Engineer: The site on UPF0346 protein GCM10007140_07770, from Bacillaceae, is mostly helical and mixes acidic side chains with leucines. A binder must cover greasy surface while giving the nearby carboxylates polar partners. Ours is a nanobody, numbered sequentially along its chain rather than by an antibody scheme.

The target is: MSKSFYHFMMKHRVPGSKKLLEQLANNMYDDHDFPKQSYDYDEVSRYLEMNGSYLLSMSLFDEAWTLYESE

The starting nanobody is: QLQLVESGGGLVQAGGSLRLSCTASGFNYNMGWFRQGPGKEREFVASISRHIGRTYYADSVKGRFTISRDNAKNTLYLQMNSLKSEDTAVYYCAAGSAILLPDLDMEIYWGKGTRVTVSS

Modelled complex:
Amino acid sequence: MSKSFYHFMMKHRVPGSKKLLEQLANNMYDDHDFPKQSYDYDEVSRYLEMNGSYLLSMSLFDEAWTLYESE
Amino acid sequence: QLQLVESGGGLVQAGGSLRLSCTASGFNYNMGWFRQGPGKEREFVASISRHIGRTYYADSVKGRFTISRDNAKNTLYLQMNSLKSEDTAVYYCAAGSAILLPDLDMEIYWGKGTRVTVSS
């Protein structure tokens, strides 16, 4: 992976979008405490479990992570 | 190309149990089960994530169905207990990088399906 998960997701920002991946990217952008430099699944996963009230389910995060690993 | 083959469907009485299997030619995917009942659209049943095996269930099957996978056998399972007539459907195995994100331009691989009929 050439970039952190945060930076991977930022290319998916589309303000006002109803698409689930783009909504997650938008919410992550607004989350000032997000671990923006992390490449580590466990670190990002724990952060979102504790602080990711905007995330519909952790299964959606797992799918976003699979896309990140495929880049 | 990914190939998915379901088995284990059949006729069962209400309250009974069935176990569905799905063998896959590759196994490094998010995977799940969907179903399509008579005159209905395909609906989500259960998923299991690639990375840590996190499971997620439709409300209508929580507590009755269990998704699991055996990486050594390249096989996905759906254990279905306490079956009801509304569970009658063709059940499809699904795999992909994202099977819960319908708006993505990502391919989802589907099996041909296995029929489950629950008689009252």

Analyst: Every structure and outcome here is a computed prediction about the interface, with nothing measured. The starting nanobody is the current lead until a variant outranks it.

Engineer: The first round is p.Ser49Asp. Binder Ser49 rests against target Asp62 and hydrogen-bonds to it. With only this replacement, would predicted binding remain the same?

Analyst: No, it is predicted to decrease. The variant has no reliable docked position, plausibly because two neighbouring carboxylates repel. Ser49 stays.

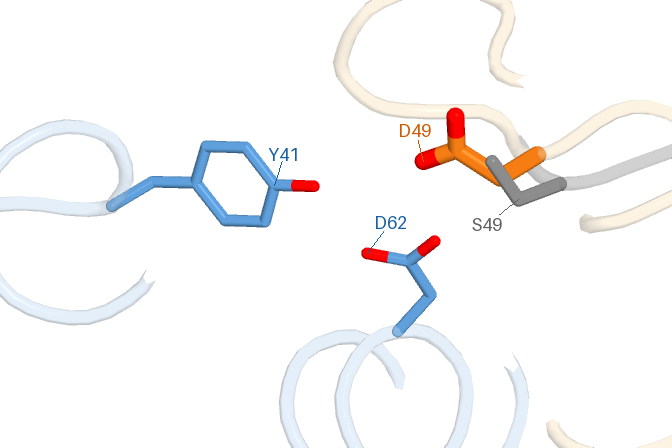
The p.Ser49Asp site, with the old side chain in gray, the new one in orange, and target Tyr41 and Asp62 in blue. These views use one predicted model apiece and draw its polar contacts as dashes; the discussion ignores those that don't recur across predictions.

Engineer: Take p.Ser49Leu + p.Arg54Thr + p.Ser97Leu. Binder Ser49 bonds to target Asp62; Arg54 forms salt bridges with target Glu49 and Asp62 and lies against Met58; Ser97 grazes target Glu63, Thr66, Leu67 and Ser70. Is this variant expected to bind less well than the current lead?

Analyst: Yes, weaker binding is predicted, and no dependable complex emerges. Losing the salt bridges may contribute, but the replacements cannot be separated here.

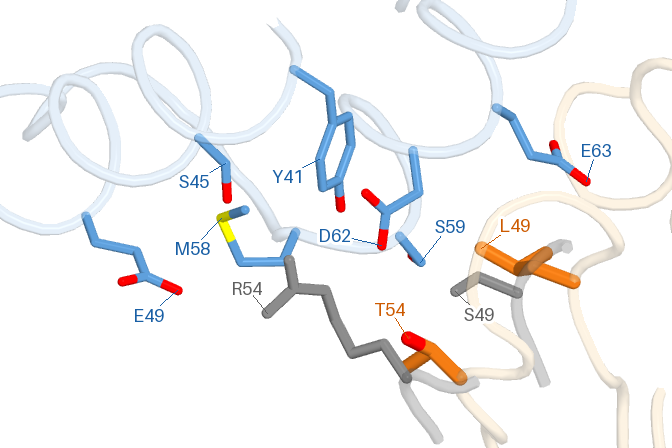
The p.Ser49Leu and p.Arg54Thr sites, with target Tyr41, Glu49, Met58 and Asp62.

Engineer: Now p.Ser49Leu + p.Arg54Thr + p.Ala98Gly. This alters the same two partners of target Asp62, plus binder Ala98, which sits against target Glu63 and Leu67. Is predicted binding tighter, looser or the same?

Analyst: Looser, by prediction, with the placement again uncertain. Glycine removes a methyl group and frees the backbone, though its share of the loss is unknown.

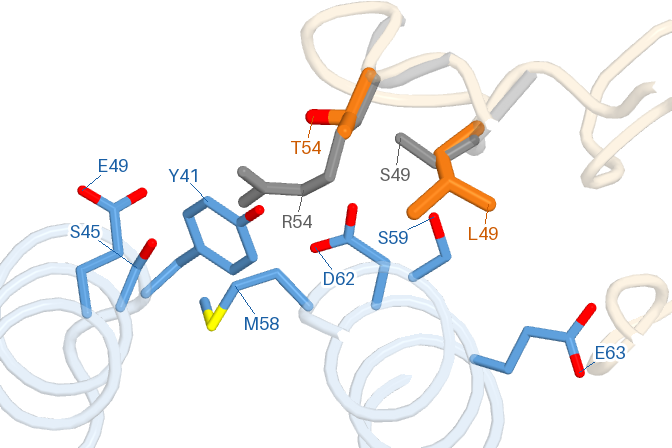
The p.Ser49Leu and p.Arg54Thr replacements laid onto the earlier design's pose, near target Glu49, Met58 and Asp62.

Engineer: Consider p.Ile52Pro + p.Ser97Leu + p.Leu101Phe. Binder Ile52 hardly reaches target Tyr41 and Asp62, Ser97 only skims the surface, and Leu101 contacts target Leu20 and Leu60. As modelled, can this variant out-bind the current lead?

Analyst: Yes, by a large predicted margin, and all three replacements carry forward. Pro52 meets target Tyr41, and Leu97 covers target Thr66, Leu67 and Ser70. Phe101 keeps both leucine contacts and adds target Ser59 and Glu63, with a backbone hydrogen bond to the latter. Fuller nonpolar packing probably outweighs the loss of binder Ser49's hydrogen bond, but no single replacement can take the credit.

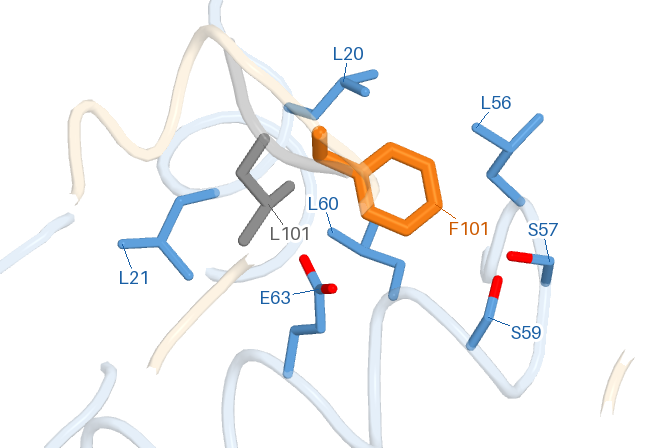
The p.Leu101Phe site, with target Leu20, Ser59, Leu60 and Glu63.

Engineer: In p.Ile99Ser, the original isoleucine hydrogen-bonds through its backbone to target Glu63. Is computed binding increased, decreased or unchanged?

Analyst: Greatly decreased in the prediction, with no settled binding mode. Serine has the same backbone groups, so that contact does not explain it. The branched side chain may help shape the loop.

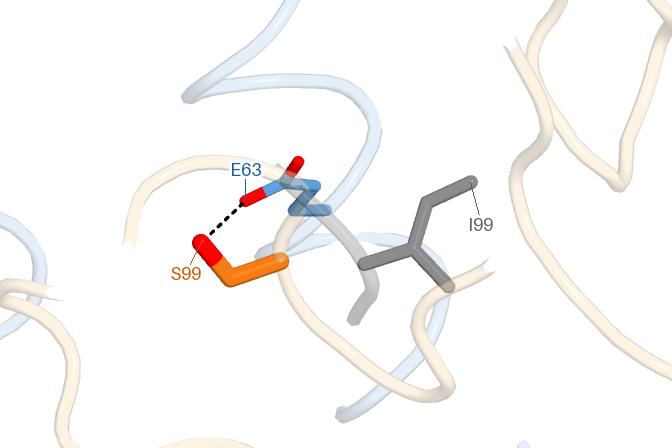
The p.Ile99Ser site, with target Glu63.

Engineer: Next is p.Ala98Gly + p.Phe101Thr + p.Ile108Val. Binder Ala98 touches target Glu63, Phe101 spans target Leu20, Ser59, Leu60 and Glu63, and Ile108 has no lasting contact. With just these differences, would modelled binding remain the same?

Analyst: No, it is expected to decrease. Thr101 still reaches both target leucines and hydrogen-bonds to Glu63, but Gly98 only brushes that glutamate, Val108 makes no stable contact, and binder Asp103 loses target Leu20. Thinner packing is a likely cause.

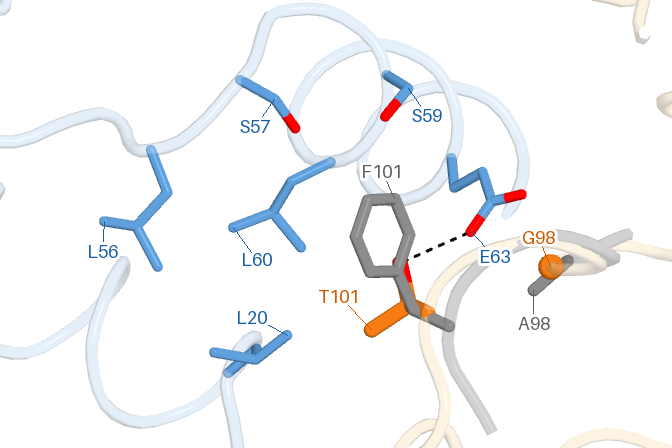
The p.Ala98Gly and p.Phe101Thr sites, with target Leu20, Leu60 and Glu63.

Engineer: This round has p.Ser49Leu alone. In the current lead, the serine simply rests on target Asp62. Would poorer binding be expected?

Analyst: Yes, poorer binding is expected. Leu49 still touches Asp62, but binder His51 loses target Tyr41, and binder Arg54 and Tyr56 no longer lie against target Met58. The extra bulk seems to displace its neighbours.

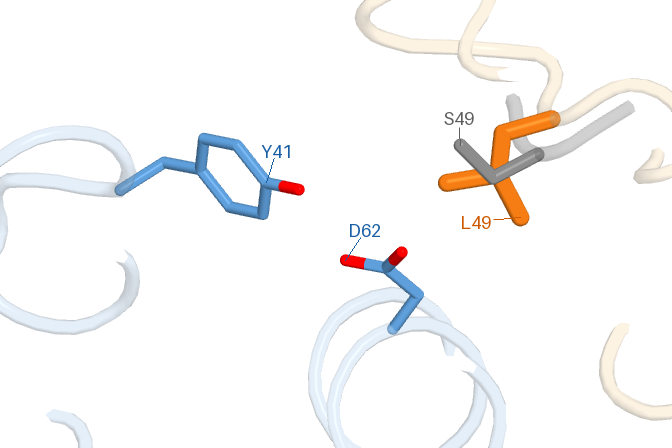
The p.Ser49Leu site, with target Tyr41 and Asp62.

Engineer: Give a verdict on p.Ser49Arg + p.Leu100Phe + p.Leu104Tyr. Binder Ser49 touches target Asp62, Leu100 meets target Glu63 through packing and a backbone hydrogen bond, and Leu104 contacts target Leu21 and Leu67. Is the prediction tighter, looser or the same?

Analyst: Much looser, as computed, and no trustworthy arrangement appears. Three larger side chains may overcrowd the interface.

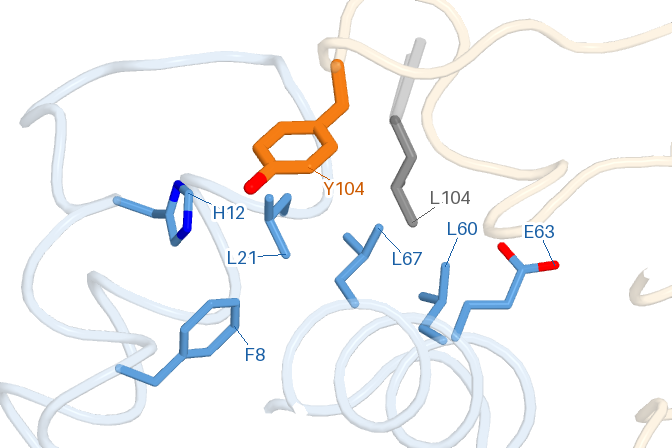
The p.Leu104Tyr site, with target His12, Leu21 and Leu67.

Engineer: With p.Ala98Lys, the alanine lying against target Glu63 gives way to a positively charged residue. Is that predicted to out-bind the current lead?

Analyst: No, it is predicted to fall far short, without a clear docking position. Opposite charges help only if the side chain fits, and there is probably too little room for lysine.

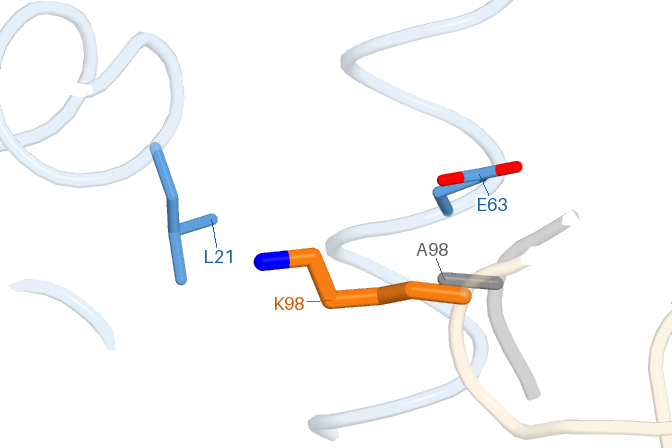
The p.Ala98Lys site, with target Leu21 and Glu63.

Engineer: Binder Met106 leans on target Leu67. Classify computed binding after p.Met106Ile as increased, decreased or unchanged.

Analyst: Greatly increased in the prediction, making this the current lead. Ile106 only grazes Leu67, while binder Ser49 regains its hydrogen bond to target Asp62 and binder Asn30 settles against target Glu63. Other hydrogen bonds disappear, so the contacts do not readily explain so large a gain. A shorter, branched residue may seat the loop better.

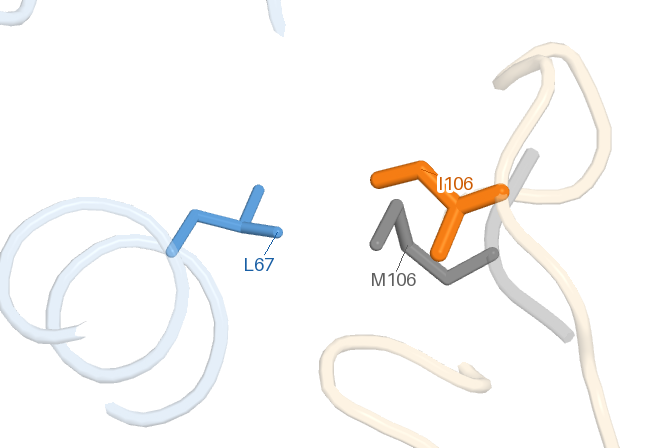
The p.Met106Ile site, with target Leu67.

Engineer: Binder Ser49 now both touches and hydrogen-bonds to target Asp62. If p.Ser49Arg were the only difference, would modelled binding remain the same?

Analyst: No, predicted binding would drop sharply, and the complex is no longer well defined. Acidic, nonpolar and basic replacements all lose here, suggesting a tight space suited to a small hydroxyl side chain.

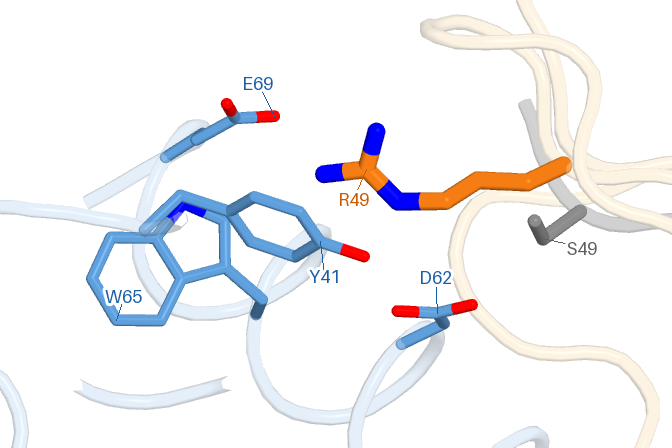
The p.Ser49Arg site, with target Tyr41, Asp62, Trp65 and Glu69.

Engineer: Binder Asp103 lies against Lys19 in a target loop. Would the p.Asp103Tyr variant be expected to bind less well than the current lead?

Analyst: Yes, far weaker binding is predicted. Tyr103 hydrogen-bonds to target His12 and touches Leu21, but the Lys19 contact goes, as does binder Ala98's contact with target Leu67. The new interactions apparently cannot make up for losing a compact negative group near the lysine.

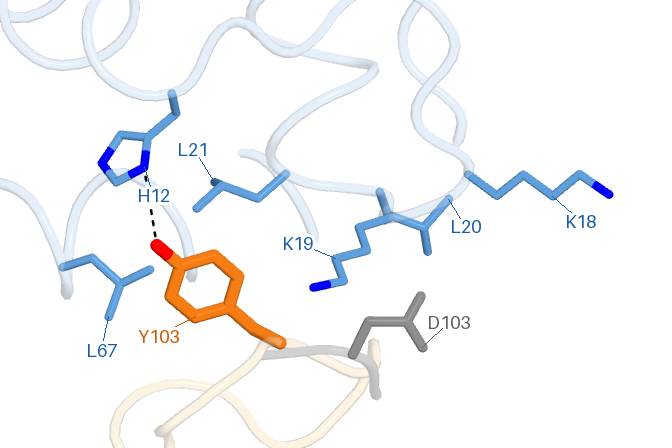
The p.Asp103Tyr site, with target His12, Lys19 and Leu21.

Engineer: Binder Leu100 covers target Ser59, Leu60 and Glu63, and its backbone bonds to that glutamate. With p.Leu100Ser, is predicted binding tighter, looser or the same?

Analyst: Much looser, as modelled. Ser100 keeps the backbone bond and adds another hydrogen bond to Glu63, but gives up the packing. Burying nonpolar surface seems worth more here than a polar bond that must compete with water.

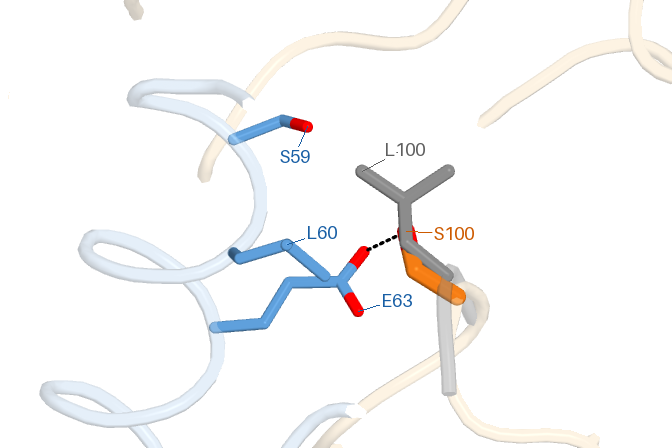
The p.Leu100Ser site, with target Ser59, Leu60 and Glu63.

Engineer: Then p.His51Tyr + p.Arg54Ser + p.Leu100Ser. Besides that same leucine, it changes binder His51, which touches target Tyr41, and Arg54, which engages target Tyr41, Glu49, Met58 and Asp62. As computed, can it out-bind the current lead?

Analyst: No, it is predicted to fall short. Tyr51 keeps the Tyr41 contact, Ser54 scarcely reaches Asp62, and Ser100 again trades packing for a hydrogen bond. Lost salt bridges and packing probably hurt, though the contacts leave it unclear why the drop is milder than with p.Leu100Ser alone.

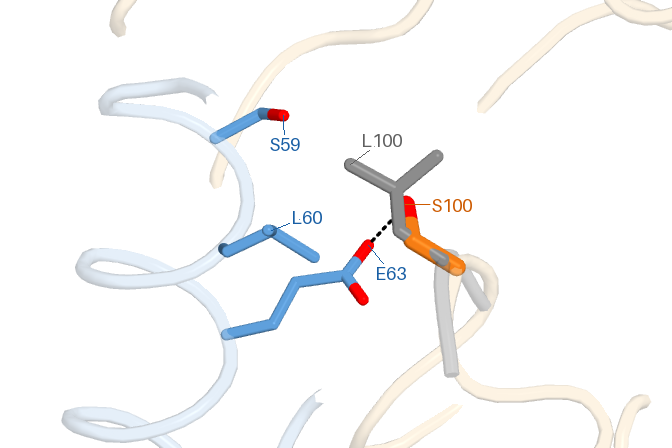
The p.Leu100Ser site in this combination, with target Ser59, Leu60 and Glu63.

Engineer: In p.His51Tyr + p.Arg54Thr + p.Ala98Gly, binder His51 and Arg54 start with those same partners, and Ala98 sits on target Glu63 and Leu67. Is modelled binding increased, decreased or unchanged?

Analyst: Strongly decreased, by prediction. Tyr51 stays on target Tyr41 and Thr54 hydrogen-bonds to target Asp62, but the salt bridges vanish, along with binder Ser49's hydrogen bond. Gly98 makes only glancing contact. The loss may reflect poorer charge pairing and packing together.

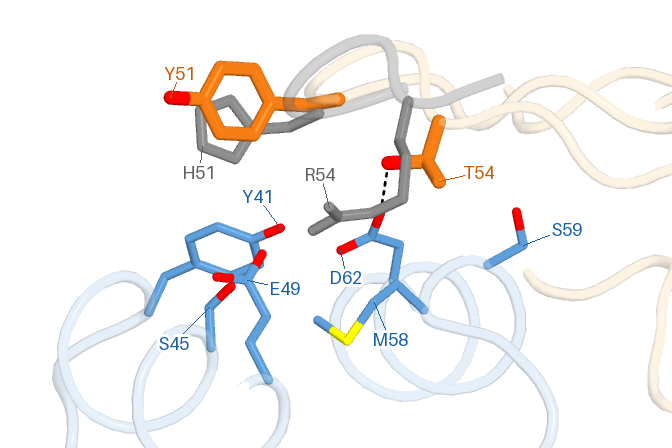
The p.His51Tyr and p.Arg54Thr sites, with target Tyr41, Glu49, Met58 and Asp62.

Engineer: Consider p.Arg54Thr + p.Ile99Pro + p.Phe101Glu. Binder Arg54 bridges target Glu49 and Asp62, Ile99's backbone bonds to target Glu63, and Phe101 nestles among target Leu20, Leu21, Leu60, Glu63 and Ala64. Would predicted binding remain the same?

Analyst: No, it is expected to fall steeply, and no credible pose remains. Threonine lacks the charge, proline has no backbone NH to donate, and glutamate would put a charge among leucines. Any of these could contribute.

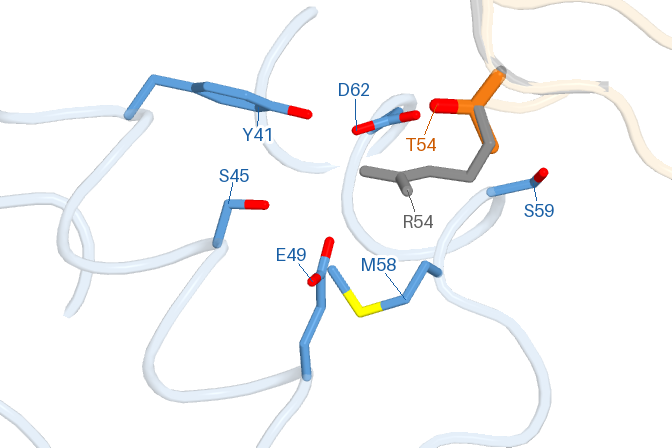
The p.Arg54Thr replacement laid onto the earlier design's pose, near target Glu49, Met58 and Asp62.

Engineer: Binder Tyr56 rests on target Ser57 and Ser59. Would the p.Tyr56Ala variant be expected to bind less well than the current lead?

Analyst: No, better binding is predicted, and this becomes the current lead. Ala56 just brushes Ser59 and nothing is gained elsewhere, so contacts do not account for it. Perhaps the large ring fits awkwardly against these small polar residues.

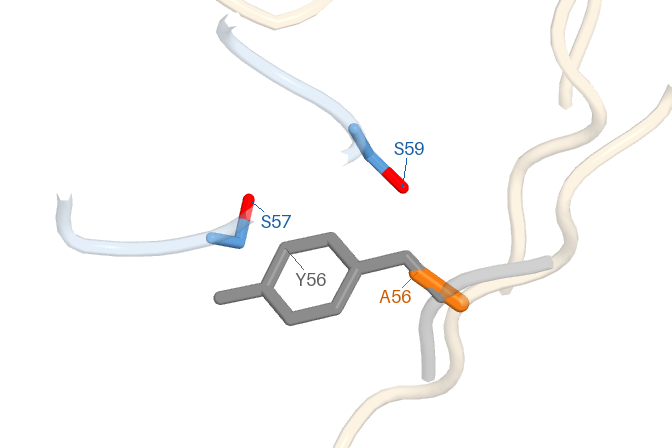
The p.Tyr56Ala site, with target Ser57 and Ser59.

Engineer: Binder Asn30 touches target Glu63 and hydrogen-bonds to target Thr66. What is the computed verdict on p.Asn30Tyr: tighter, looser or the same?

Analyst: Far looser in the prediction, with no reliable placement. Tyrosine is probably too long to reproduce that close hydrogen bond, so Asn30 stays.

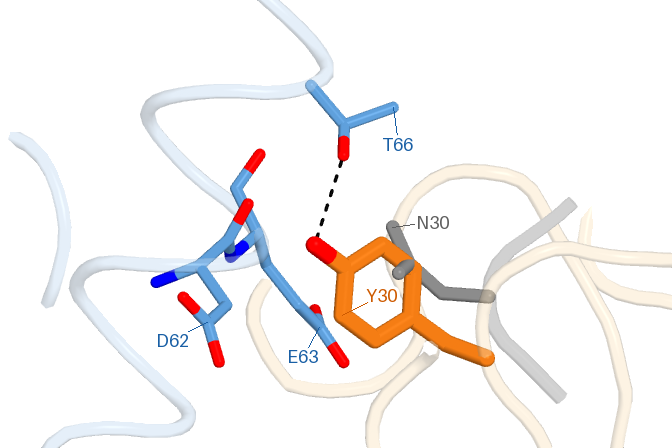
The p.Asn30Tyr site, with target Asp62, Glu63 and Thr66.

Engineer: Which design ranks highest overall?

Analyst: The one carrying p.Ile52Pro + p.Tyr56Ala + p.Ser97Leu + p.Leu101Phe + p.Met106Ile. Its interface is confidently modelled, and its predicted binding is far better than the starting nanobody's.

Its sequence is: QLQLVESGGGLVQAGGSLRLSCTASGFNYNMGWFRQGPGKEREFVASISRHPGRTAYADSVKGRFTISRDNAKNTLYLQMNSLKSEDTAVYYCAAGLAILFPDLDIEIYWGKGTRVTVSS

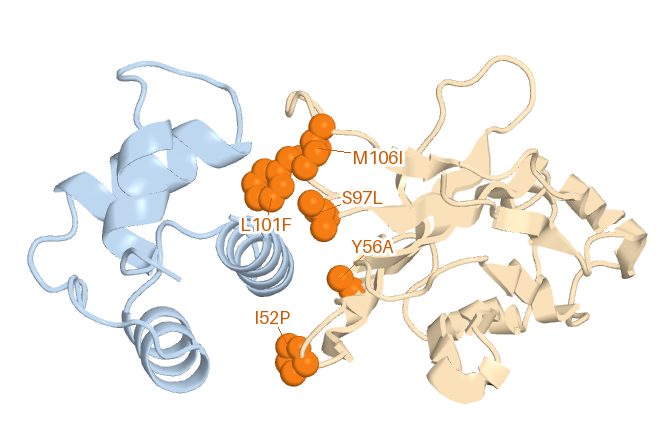
The whole final complex, with the target in pale blue, the binder in pale orange, and side chains that differ from the start as orange spheres.

Engineer: What does this target want from a binder?

Analyst: The predictions favor well-sized polar partners for its acidic surface. Binder Arg54 bridges target Glu49 and Asp62, Arg50 pairs with target Glu69, and the compact Ser49 and Asn30 hydrogen-bond to target Asp62 and Thr66, respectively. Nearby, binder His51 and Pro52 rest on target Tyr41.

They also favor a largely nonpolar binder loop: Leu97 against target Thr66 and Ser70, a small Ala98, Ile99 and Leu100 offering backbone bonds to target Glu63, and Phe101 among target Leu20, Leu21 and Leu60. At its edge, binder Asp103 sits by target Lys19. Alanine at binder position 56 and isoleucine at 106 are preferred despite touching less, so more contact is not always better.

The predictions argue against bulk at binder positions 30, 49, 98 and 103, and against serine at 99 or 100. Removing Arg54 or making position 101 polar also looks unfavorable, though that evidence comes only from combined replacements.